# Editing an antibody against a Neptunitalea chrysea protein

The target is the secretion system C-terminal sorting domain-containing protein of Neptunitalea chrysea.

Target sequence: MNISQLHTPINYSSDCALGVDVVEGNQTIAVYPNPTSNFITIDTPMDIDYIELYDLTGRKLNTFYTGFEKLPLDCAKGTYLLKMYASVLETKKVVVR

Starting antibody Fv, numbered sequentially along each chain: VH: DVQLQESGPGLVKPSQSLSLTCSVTGYSISRGGLWNWIRQFPGNKLEWMGYILNLGRTNYNPSLKNRVSITRDTSKNQFFLKLNSVTAEDTARYYCTRLGGVNEYWGQGTLVTVSA VL: DIVMTQSQKFMSTSVGDRVSITCKASQNIANSVAWYQQKPGQSPKLLIYSASSRYTGVPDRFTGSGSGTDFTLTINNMKSEDLADYFCQQHFDSPHTFGAGTKLELK

Modelled complex:
Amino acid sequence: MNISQLHTPINYSSDCALGVDVVEGNQTIAVYPNPTSNFITIDTPMDIDYIELYDLTGRKLNTFYTGFEKLPLDCAKGTYLLKMYASVLETKKVVVR
Amino acid sequence: DVQLQESGPGLVKPSQSLSLTCSVTGYSISRGGLWNWIRQFPGNKLEWMGYILNLGRTNYNPSLKNRVSITRDTSKNQFFLKLNSVTAEDTARYYCTRLGGVNEYWGQGTLVTVSA
Amino acid sequence: DIVMTQSQKFMSTSVGDRVSITCKASQNIANSVAWYQQKPGQSPKLLIYSASSRYTGVPDRFTGSGSGTDFTLTINNMKSEDLADYFCQQHFDSPHTFGAGTKLELK
Repeated sequence: MNISQLHTPINYSSDCALGVDVVEGNQTIAVYPNPTSNFITIDTPMDIDYIELYDLTGRKLNTFYTGFEKLPLDCAKGTYLLKMYASVLETKKVVVR
Repeated sequence: DVQLQESGPGLVKPSQSLSLTCSVTGYSISRGGLWNWIRQFPGNKLEWMGYILNLGRTNYNPSLKNRVSITRDTSKNQFFLKLNSVTAEDTARYYCTRLGGVNEYWGQGTLVTVSA
Repeated sequence: DIVMTQSQKFMSTSVGDRVSITCKASQNIANSVAWYQQKPGQSPKLLIYSASSRYTGVPDRFTGSGSGTDFTLTINNMKSEDLADYFCQQHFDSPHTFGAGTKLELK
């Protein structure tokens, strides 16, 4: 993780499940490993304010404010959504196996 | 060495606005963190008022009924609290803080009294 | 709003004791709890974040435990400098609410 991109975000309530926007350019947020057994890395040149973790029913499971270079996913095997609040809102699927 | 310092008037008249400044040294407020205002009432009850994030997003305690705004000036490395329409119930010690788990900092707090 | 309940406002203790302070959240908040110590005339100081992670410089005798709704701050081998007010705070959802606090006193 590039030290110049310290990430300490905070979050609010969950969003609507519809209306996904696509953002073009080199500012894509990479999330790996995916699938993962327990941790992910959020890799991006963008500053991230915060990240929310949701299950597929839309229930918020956690909010992360720091530690994006090694973000623990303490949850059961399955598929989850990461909602990442950077200069744009980006949502990615993460698989825990 | 990171330090936060609150400044502003210690006495405000009812119905006026309370304005405070948090001056930050040793860390840039644009690098990251939760830049918060928290107040402590007589009797020691703590209330989170809101924050501003490094990208400018804000979030406020709804108990403040839209009376609060938090802004920043990154060129001066400061962030600000404005609380409108104050009453005696707003008398408290006001803290600015950076919350972020592994790197947390608090100011010493400033007492604000709301009195005629 | 998520309510954080510290059921004991006061606790009497002695030097050397093991003291447990509890905090209960009105809903599941995962591990999104911080514990603060506040001595007279001072700002709150972070002891524990993420329910069980000890902040830098905090002595080993302070431990945090719990997840979900029930959280505990434990002081092993209580010392006189540990006499203070203790607050929990949740960071799961806005507003980031505090418990009402627990004051430790000497017997």

All structures and effects on binding here are a model's predictions, presumably reasonable but never measured.

## Mutant 1

What happens to binding with heavy Y27F + heavy G33N + light A30G + light D93P? Light Asp93 forms a salt bridge with target Lys60, light Ala30 grazes target Leu61 and Asn62, and neither heavy residue makes steady contact.

Predicted binding decreases sharply, and the starting antibody remains the working design. The mutant cannot be placed confidently on the target. Proline removes the charge facing Lys60 and may distort its loop, though any of the edits could contribute.

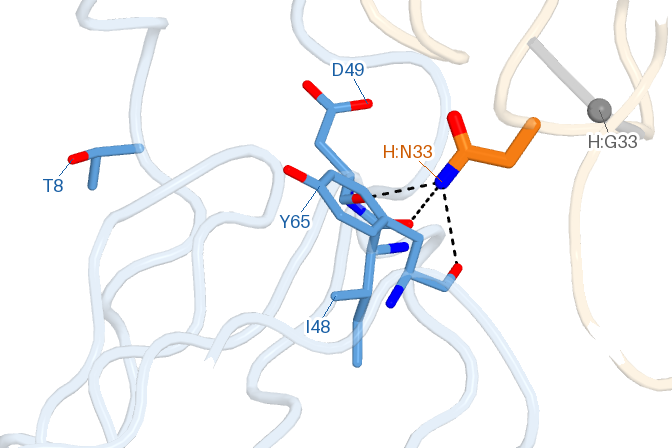
Heavy G33N near target Ile48, Asp49 and Tyr65, with the old side chain gray, the new one orange and target residues blue. Only one of the repeated predictions is pictured each time, with dashes for its possible hydrogen bonds; only those that persist from model to model count as bonds in the text.

## Mutant 2

How would you describe the impact of heavy G33R + L34E + L55V? Gly33 has no steady partner, Leu34 rests against target Tyr65, and Leu55 lies against target Asp47, Asp49 and Ala86, its backbone bonding to Asp49.

Strongly negative, the model predicts. No reliable complex emerges. One possible cause is the cost of burying glutamate's charge against Tyr65.

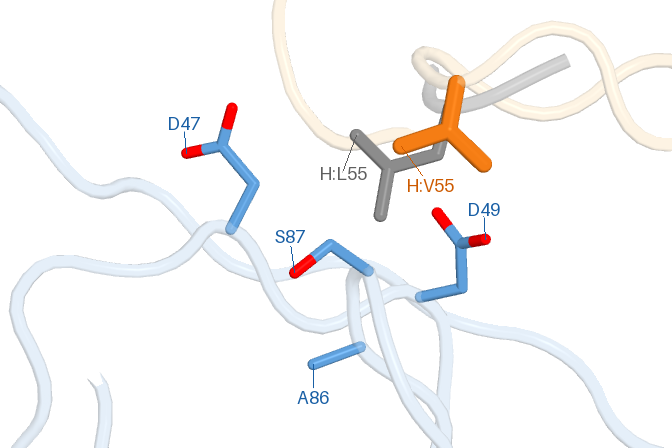
Heavy L55V, overlaid on the earlier pose, with target Asp47, Asp49 and Ala86.

## Mutant 3

Does heavy N54S + G101S gain or lose affinity? Asn54, in CDR-H2, only brushes target Asp47 and Asp49, while Gly101, in CDR-H3, makes no steady contact.

It gains a great deal of predicted affinity and becomes the working design. Ser54 hydrogen-bonds to Asp49 through both backbone and side chain, Ser101 meets target Thr66, and heavy Leu99 settles against target Tyr65. Serine's short hydroxyl plausibly suits the carboxylate, but neither edit is tested alone.

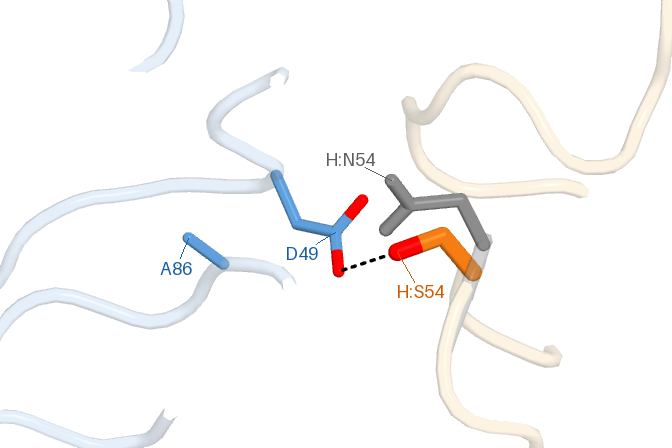
Heavy N54S with target Asp49 and Ala86, the old binder overlaid on the new pose.

## Mutant 4

Should light A30I + S32G go into an affinity-maturation round? Ala30 skims target Leu61 and Asn62, and Ser32 skims target Asn62 and Thr63.

No; the pair is predicted to undermine binding badly, leaving no trustworthy placement. Such faint contacts do not explain the loss, although isoleucine might crowd the loop or glycine loosen it.

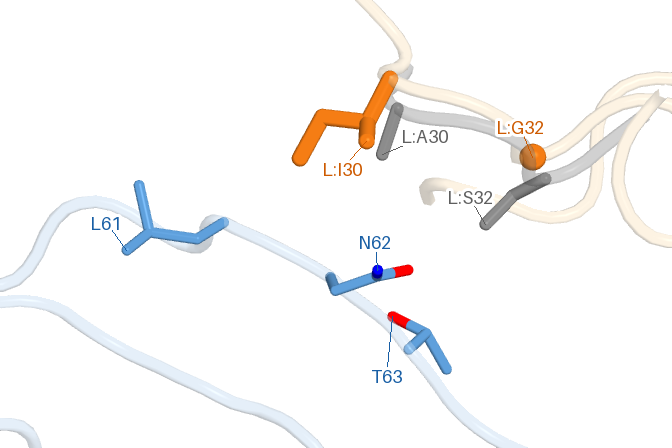
Light A30I + S32G, overlaid on the earlier pose, with target Leu61, Asn62 and Thr63.

## Mutant 5

Would heavy Y51N + N59T + L99P + V102I be a step forward or backward? Leu99 presses on target Tyr65, Tyr51 grazes target Tyr50, Val102 grazes target Thr66, and Asn59 has no steady partner.

Backward, as modelled binding worsens. The antibody shifts: Pro99 scarcely reaches Tyr65, Asn51 loses contact, and light His91 loses its backbone bond to Tyr65. New hydrogen bonds to target Asp47 and Ala86 apparently cannot make up for the looser hold on that tyrosine.

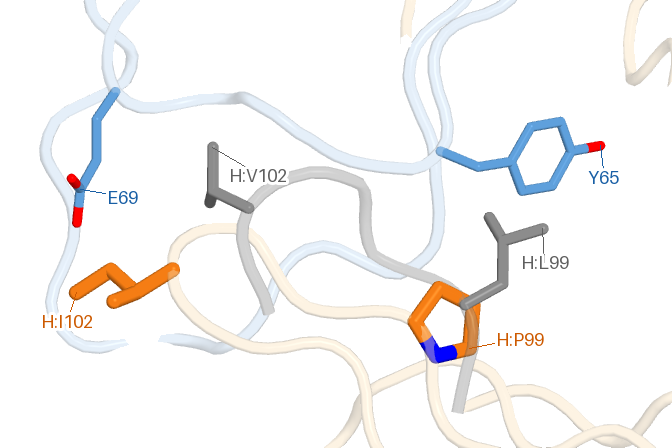
Heavy L99P + V102I with target Tyr65 and Glu69, the old binder overlaid on the new pose.

## Mutant 6

What happens to binding if heavy L34S + N59D + V102S is introduced? Leu34 lies against target Tyr65, Val102 brushes target Thr66, and Asn59 makes no steady contact.

Predicted binding increases, and these edits join the working design. Ser34 still meets Tyr65, heavy Tyr51 now touches and hydrogen-bonds to it, and heavy Leu99 reaches Thr66. Some contacts lapse, including the backbone bond from light His91 to Tyr65. The smaller side chains may let their neighbours close around the ring.

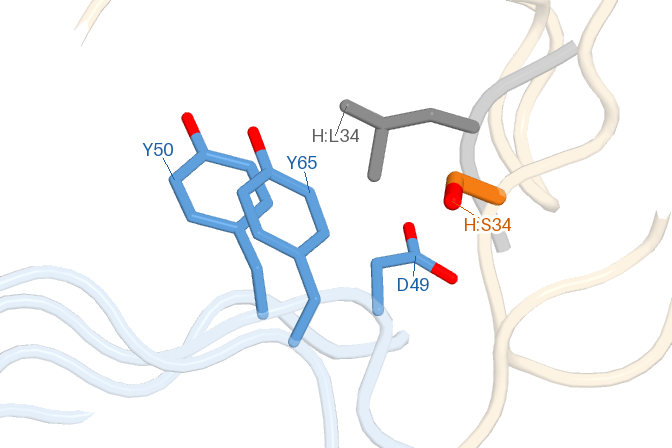
Heavy L34S with target Asp49, Tyr50 and Tyr65.

## Mutant 7

What impact would you expect from heavy G32R + heavy L99R + light H96F? Heavy Leu99 and light His96 flank target Tyr65, with Leu99 also against target Thr66. Heavy Gly32 skims target Asp47, Ile48 and Asp49.

Very negative, by prediction, with no dependable bound structure. Arginine might look attractive near aspartates, but these sites may lack room for it, and it replaces a hydrophobic partner of Tyr65.

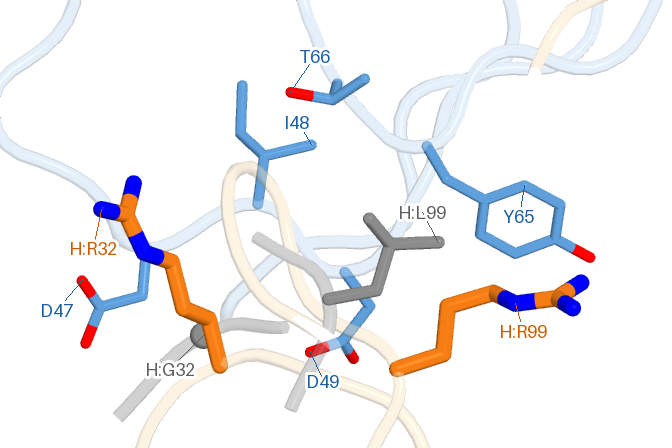
Heavy G32R + L99R with target Asp47, Asp49, Tyr65 and Thr66.

## Mutant 8

Does affinity rise or fall with heavy L55Q + light N31T + light V33L + light H91L? Heavy Leu55 touches target Ser87. Light Asn31 hydrogen-bonds to target Asn62 and the Pro72 backbone, light His91 leans on target Tyr65, and light Val33 has no steady partner.

Computed affinity rises, making this the working design. Gln55, Thr31 and Leu91 keep the contacts with Ser87, Asn62 and Tyr65, and heavy Tyr27 gains a hydrogen bond to target Asp47. The contacts change too little to explain the gain clearly.

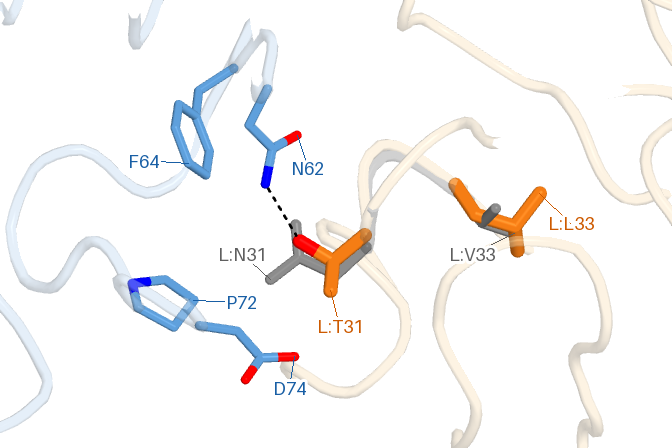
Light N31T + V33L with target Asn62, Phe64 and Pro72.

## Mutant 9

Does heavy Y27K + heavy L53N + heavy G100Q + light A30N belong in a maturation round? Heavy Tyr27 hydrogen-bonds to target Asp47, heavy Leu53 covers target Asp49 and Tyr50, heavy Gly100's backbone bonds to target Thr66, and light Ala30 touches target Asn62.

No; it is expected to weaken binding greatly. Lys27 gains a salt bridge to Asp47, but Asn53 leaves Tyr50, Gln100 loses the Thr66 bond, and heavy Ser34 and Tyr51 release target Tyr65. The new charge pair seems poor compensation.

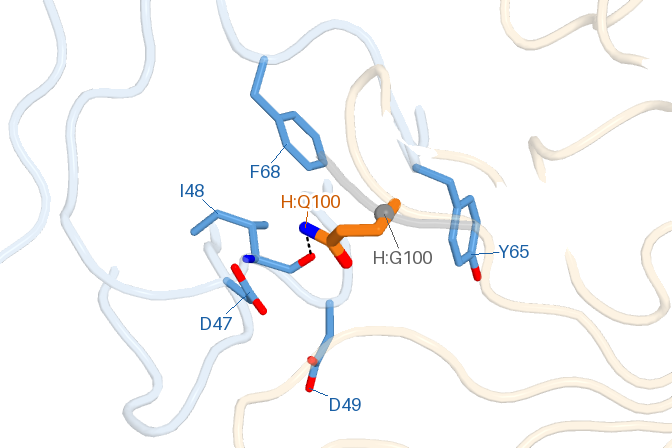
Heavy G100Q with target Ile48, Tyr65 and Phe68.

## Mutant 10

Which way would heavy G32S + G33R + L53Y + N103K move this binder? Gly32 grazes target Asp47 and Asp49, Gly33's backbone bonds to Asp49, Leu53 covers target Asp49 and Tyr50, and Asn103 brushes target Thr66.

Far backward, in predicted binding. Ser32 bonds to the Asp47 backbone and Arg33 keeps the Asp49 bond, but Tyr53 loses Tyr50. Target Tyr65 loses its contact with heavy Ser34 and its bond to heavy Tyr51, suggesting that added bulk disturbs the fit.

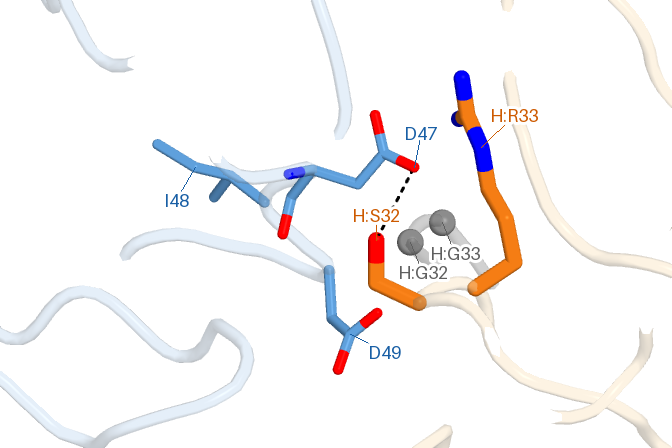
Heavy G32S + G33R with target Asp47, Ile48 and Asp49.

## Mutant 11

How does binding respond to heavy Y51T + heavy R98M + heavy G100D + light Y49M? Heavy Tyr51 bonds to target Tyr65, heavy Arg98 pairs with target Asp47, and heavy Gly100 bonds to target Thr66. Light Tyr49, a framework residue, lies over target Thr66 and Gly67.

Modelled binding decreases steeply. Thr51 and Met98 lose steady contact and Asp100 merely grazes Tyr65, although Met49 touches Tyr65 and Thr66. Losing the salt bridge and hydrogen bonds together is the likely cost.

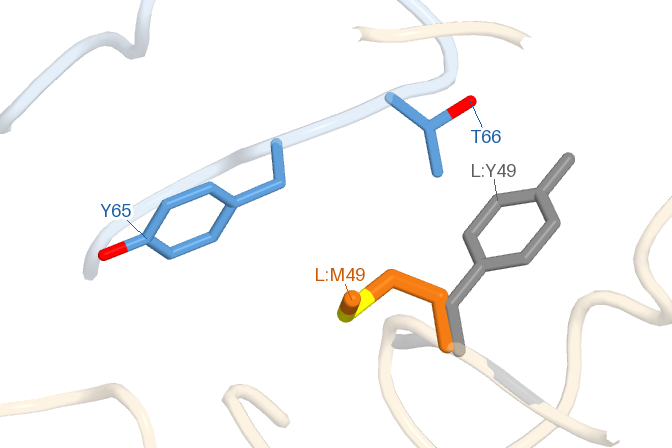
Light Y49M with target Tyr65 and Thr66, the old binder overlaid on the new pose.

## Mutant 12

How would you judge heavy S101Y + S102V? Ser101 now bonds through its backbone to target Thr66, Gly67 and Phe68, and nestles against Phe68. Ser102 skims target Thr66 and Glu69.

The predicted impact is strongly negative. Tyr101 still touches Phe68 but keeps only the Gly67 bond, and heavy Leu99 leaves Thr66. Larger side chains probably pull the loop's backbone out of alignment.

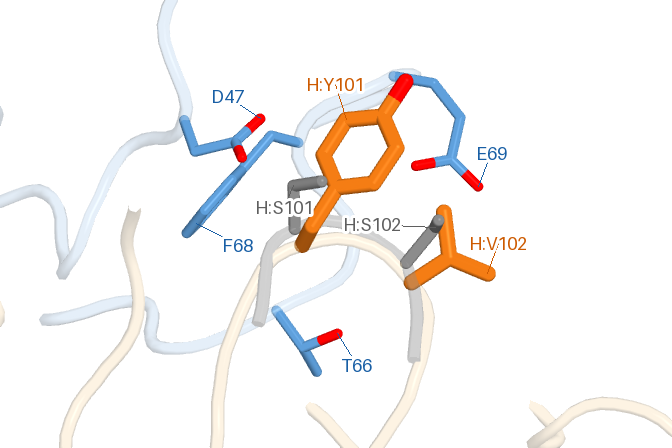
Heavy S101Y + S102V with target Thr66, Phe68 and Glu69.

## Mutant 13

Is affinity gained or lost with heavy S101A + heavy S102D + light S50A + light L91Q? The heavy serines run along target Thr66 to Glu69, light Ser50 brushes target Phe64 and Thr66, and light Leu91 touches target Tyr65.

Much of the predicted affinity is lost. Gln91 still meets Tyr65, but Ala101 drops the backbone bond to target Phe68, and Asp102 sits close to Glu69. Repulsion between those carboxylates plausibly contributes.

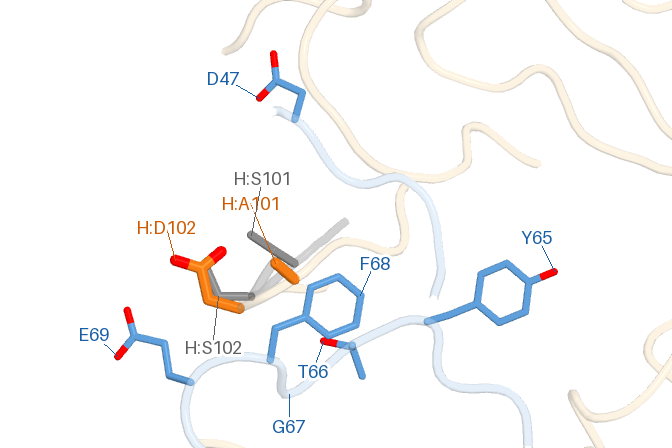
Heavy S101A + S102D with target Thr66, Gly67, Phe68 and Glu69.

## Mutant 14

Should heavy R31L + heavy Y51W + light S32G + light F92Y be carried forward? Heavy Arg31 pairs with target Asp47, heavy Tyr51 bonds to target Tyr65, and light Ser32 bonds to target Thr63's backbone. Light Phe92 lies along target Lys60 to Thr63.

No; computed binding suffers severely. Tyr92 adds a bond to the Lys60 backbone, but the other edits erase their salt bridge and hydrogen bonds, which probably matters more.

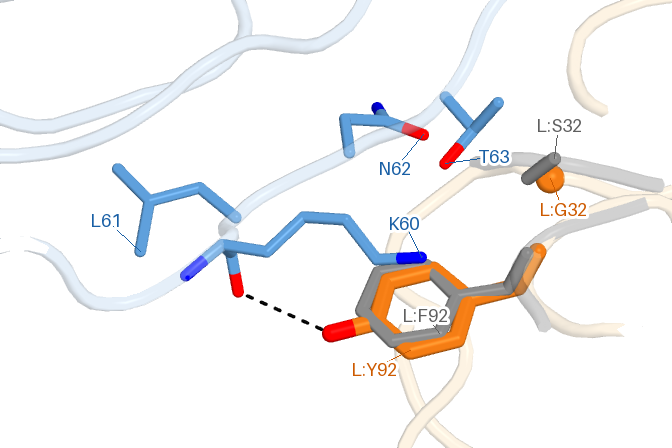
Light S32G + F92Y with target Lys60, Leu61, Asn62 and Thr63.

## Mutant 15

Is heavy G32S + heavy G33E + light F92Y an advance or a retreat? Heavy Gly32 skims target Asp47 and Asp49, heavy Gly33 bonds to Asp49, and light Phe92 covers target Lys60, Leu61 and Asn62.

A large retreat, the model predicts. Ser32 and Tyr92 add hydrogen bonds, yet Tyr92 loses Leu61, Glu33 brings negative charge beside Asp47, and heavy Tyr27 loses its Asp47 bond. This acidic patch likely repels glutamate.

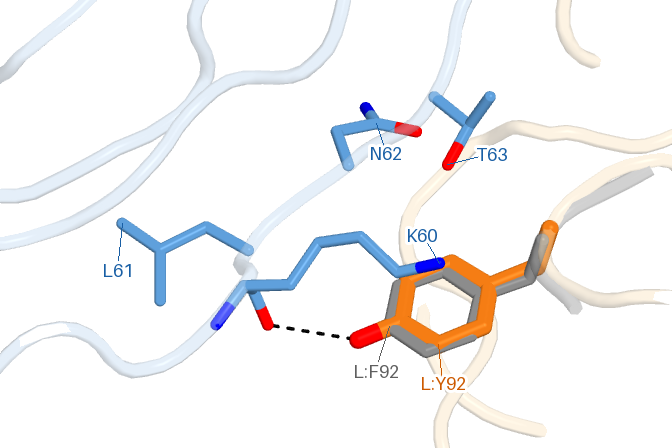
Light F92Y with target Lys60, Leu61, Asn62 and Thr63.

## Mutant 16

What does heavy L53Y + heavy S101Y + heavy S102H + light L91Y do to binding? Heavy Leu53 covers target Asp49 and Tyr50, the serines follow target Thr66 to Glu69, and light Leu91 meets target Tyr65.

Predicted binding drops sharply. Tyr101 trades its backbone bonds for contact with Tyr65, His102 bonds to Thr66, and heavy Ser34 and Tyr51 lose Tyr65. The added rings may crowd out that residue's existing partners.

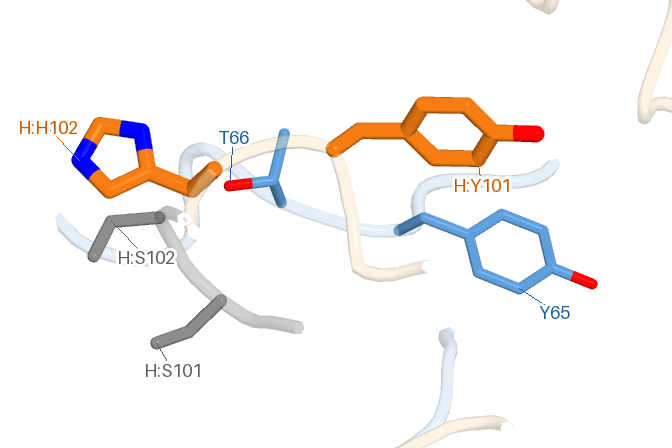
Heavy S101Y + S102H with target Tyr65 and Thr66, the old binder overlaid on the new pose.

## Mutant 17

How would you rate heavy R57M + light H96W? Heavy Arg57 only grazes target Tyr85, while light His96 rests against target Tyr65.

Negative, according to the prediction. Met57 still grazes Tyr85, but Trp96 and heavy Tyr51 exchange Tyr65 for target Tyr50, and heavy Ser34 loses Tyr65 too. Tryptophan may be too large here.

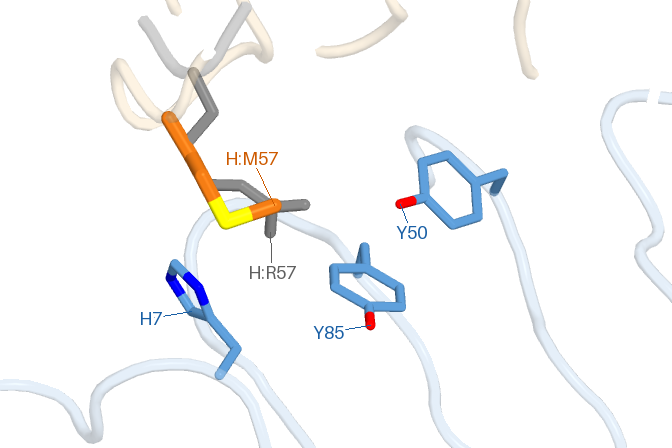
Heavy R57M with target His7, Tyr50 and Tyr85.

## What this target wants

Mutant 8 is the best design overall, predicted to bind far better than the start. It carries heavy L34S + N54S + L55Q + N59D + G101S + V102S and light N31T + V33L + H91L.

Final sequence: VH: DVQLQESGPGLVKPSQSLSLTCSVTGYSISRGGSWNWIRQFPGNKLEWMGYILSQGRTDYNPSLKNRVSITRDTSKNQFFLKLNSVTAEDTARYYCTRLGSSNEYWGQGTLVTVSA VL: DIVMTQSQKFMSTSVGDRVSITCKASQNIATSLAWYQQKPGQSPKLLIYSASSRYTGVPDRFTGSGSGTDFTLTINNMKSEDLADYFCQQLFDSPHTFGAGTKLELK

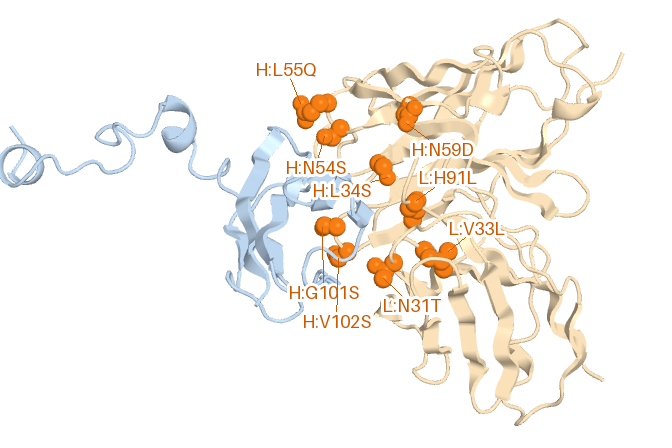
The final complex, with the target pale blue, the binder pale orange and side chains that differ from the start as orange spheres.

The predictions favor enclosing target Tyr65 with a small heavy Ser34, a hydrogen-bonding heavy Tyr51, hydrophobic heavy Leu99 and light Leu91, and light His96. Alongside, they favor small residues at heavy 100 to 102, letting the backbone bond to target Thr66, Gly67 and Phe68.

At target Asp47 and Asp49, they favor positive charge from heavy Arg31 and Arg98, hydrogen bonds from heavy Tyr27, Ser54 and the Gly33 backbone, and nonpolar cover from heavy Leu53. Along target Lys60 to Thr63, light Phe92 supplies an aromatic surface, light Thr31 and Ser32 small polar groups, and light Asp93 a salt bridge.

They disfavor acidic residues beside target Asp47 or Glu69, bulk at heavy 33 or 101, and new contacts bought at the expense of Tyr65. Because every mutant combines edits, these preferences for individual positions remain inferences.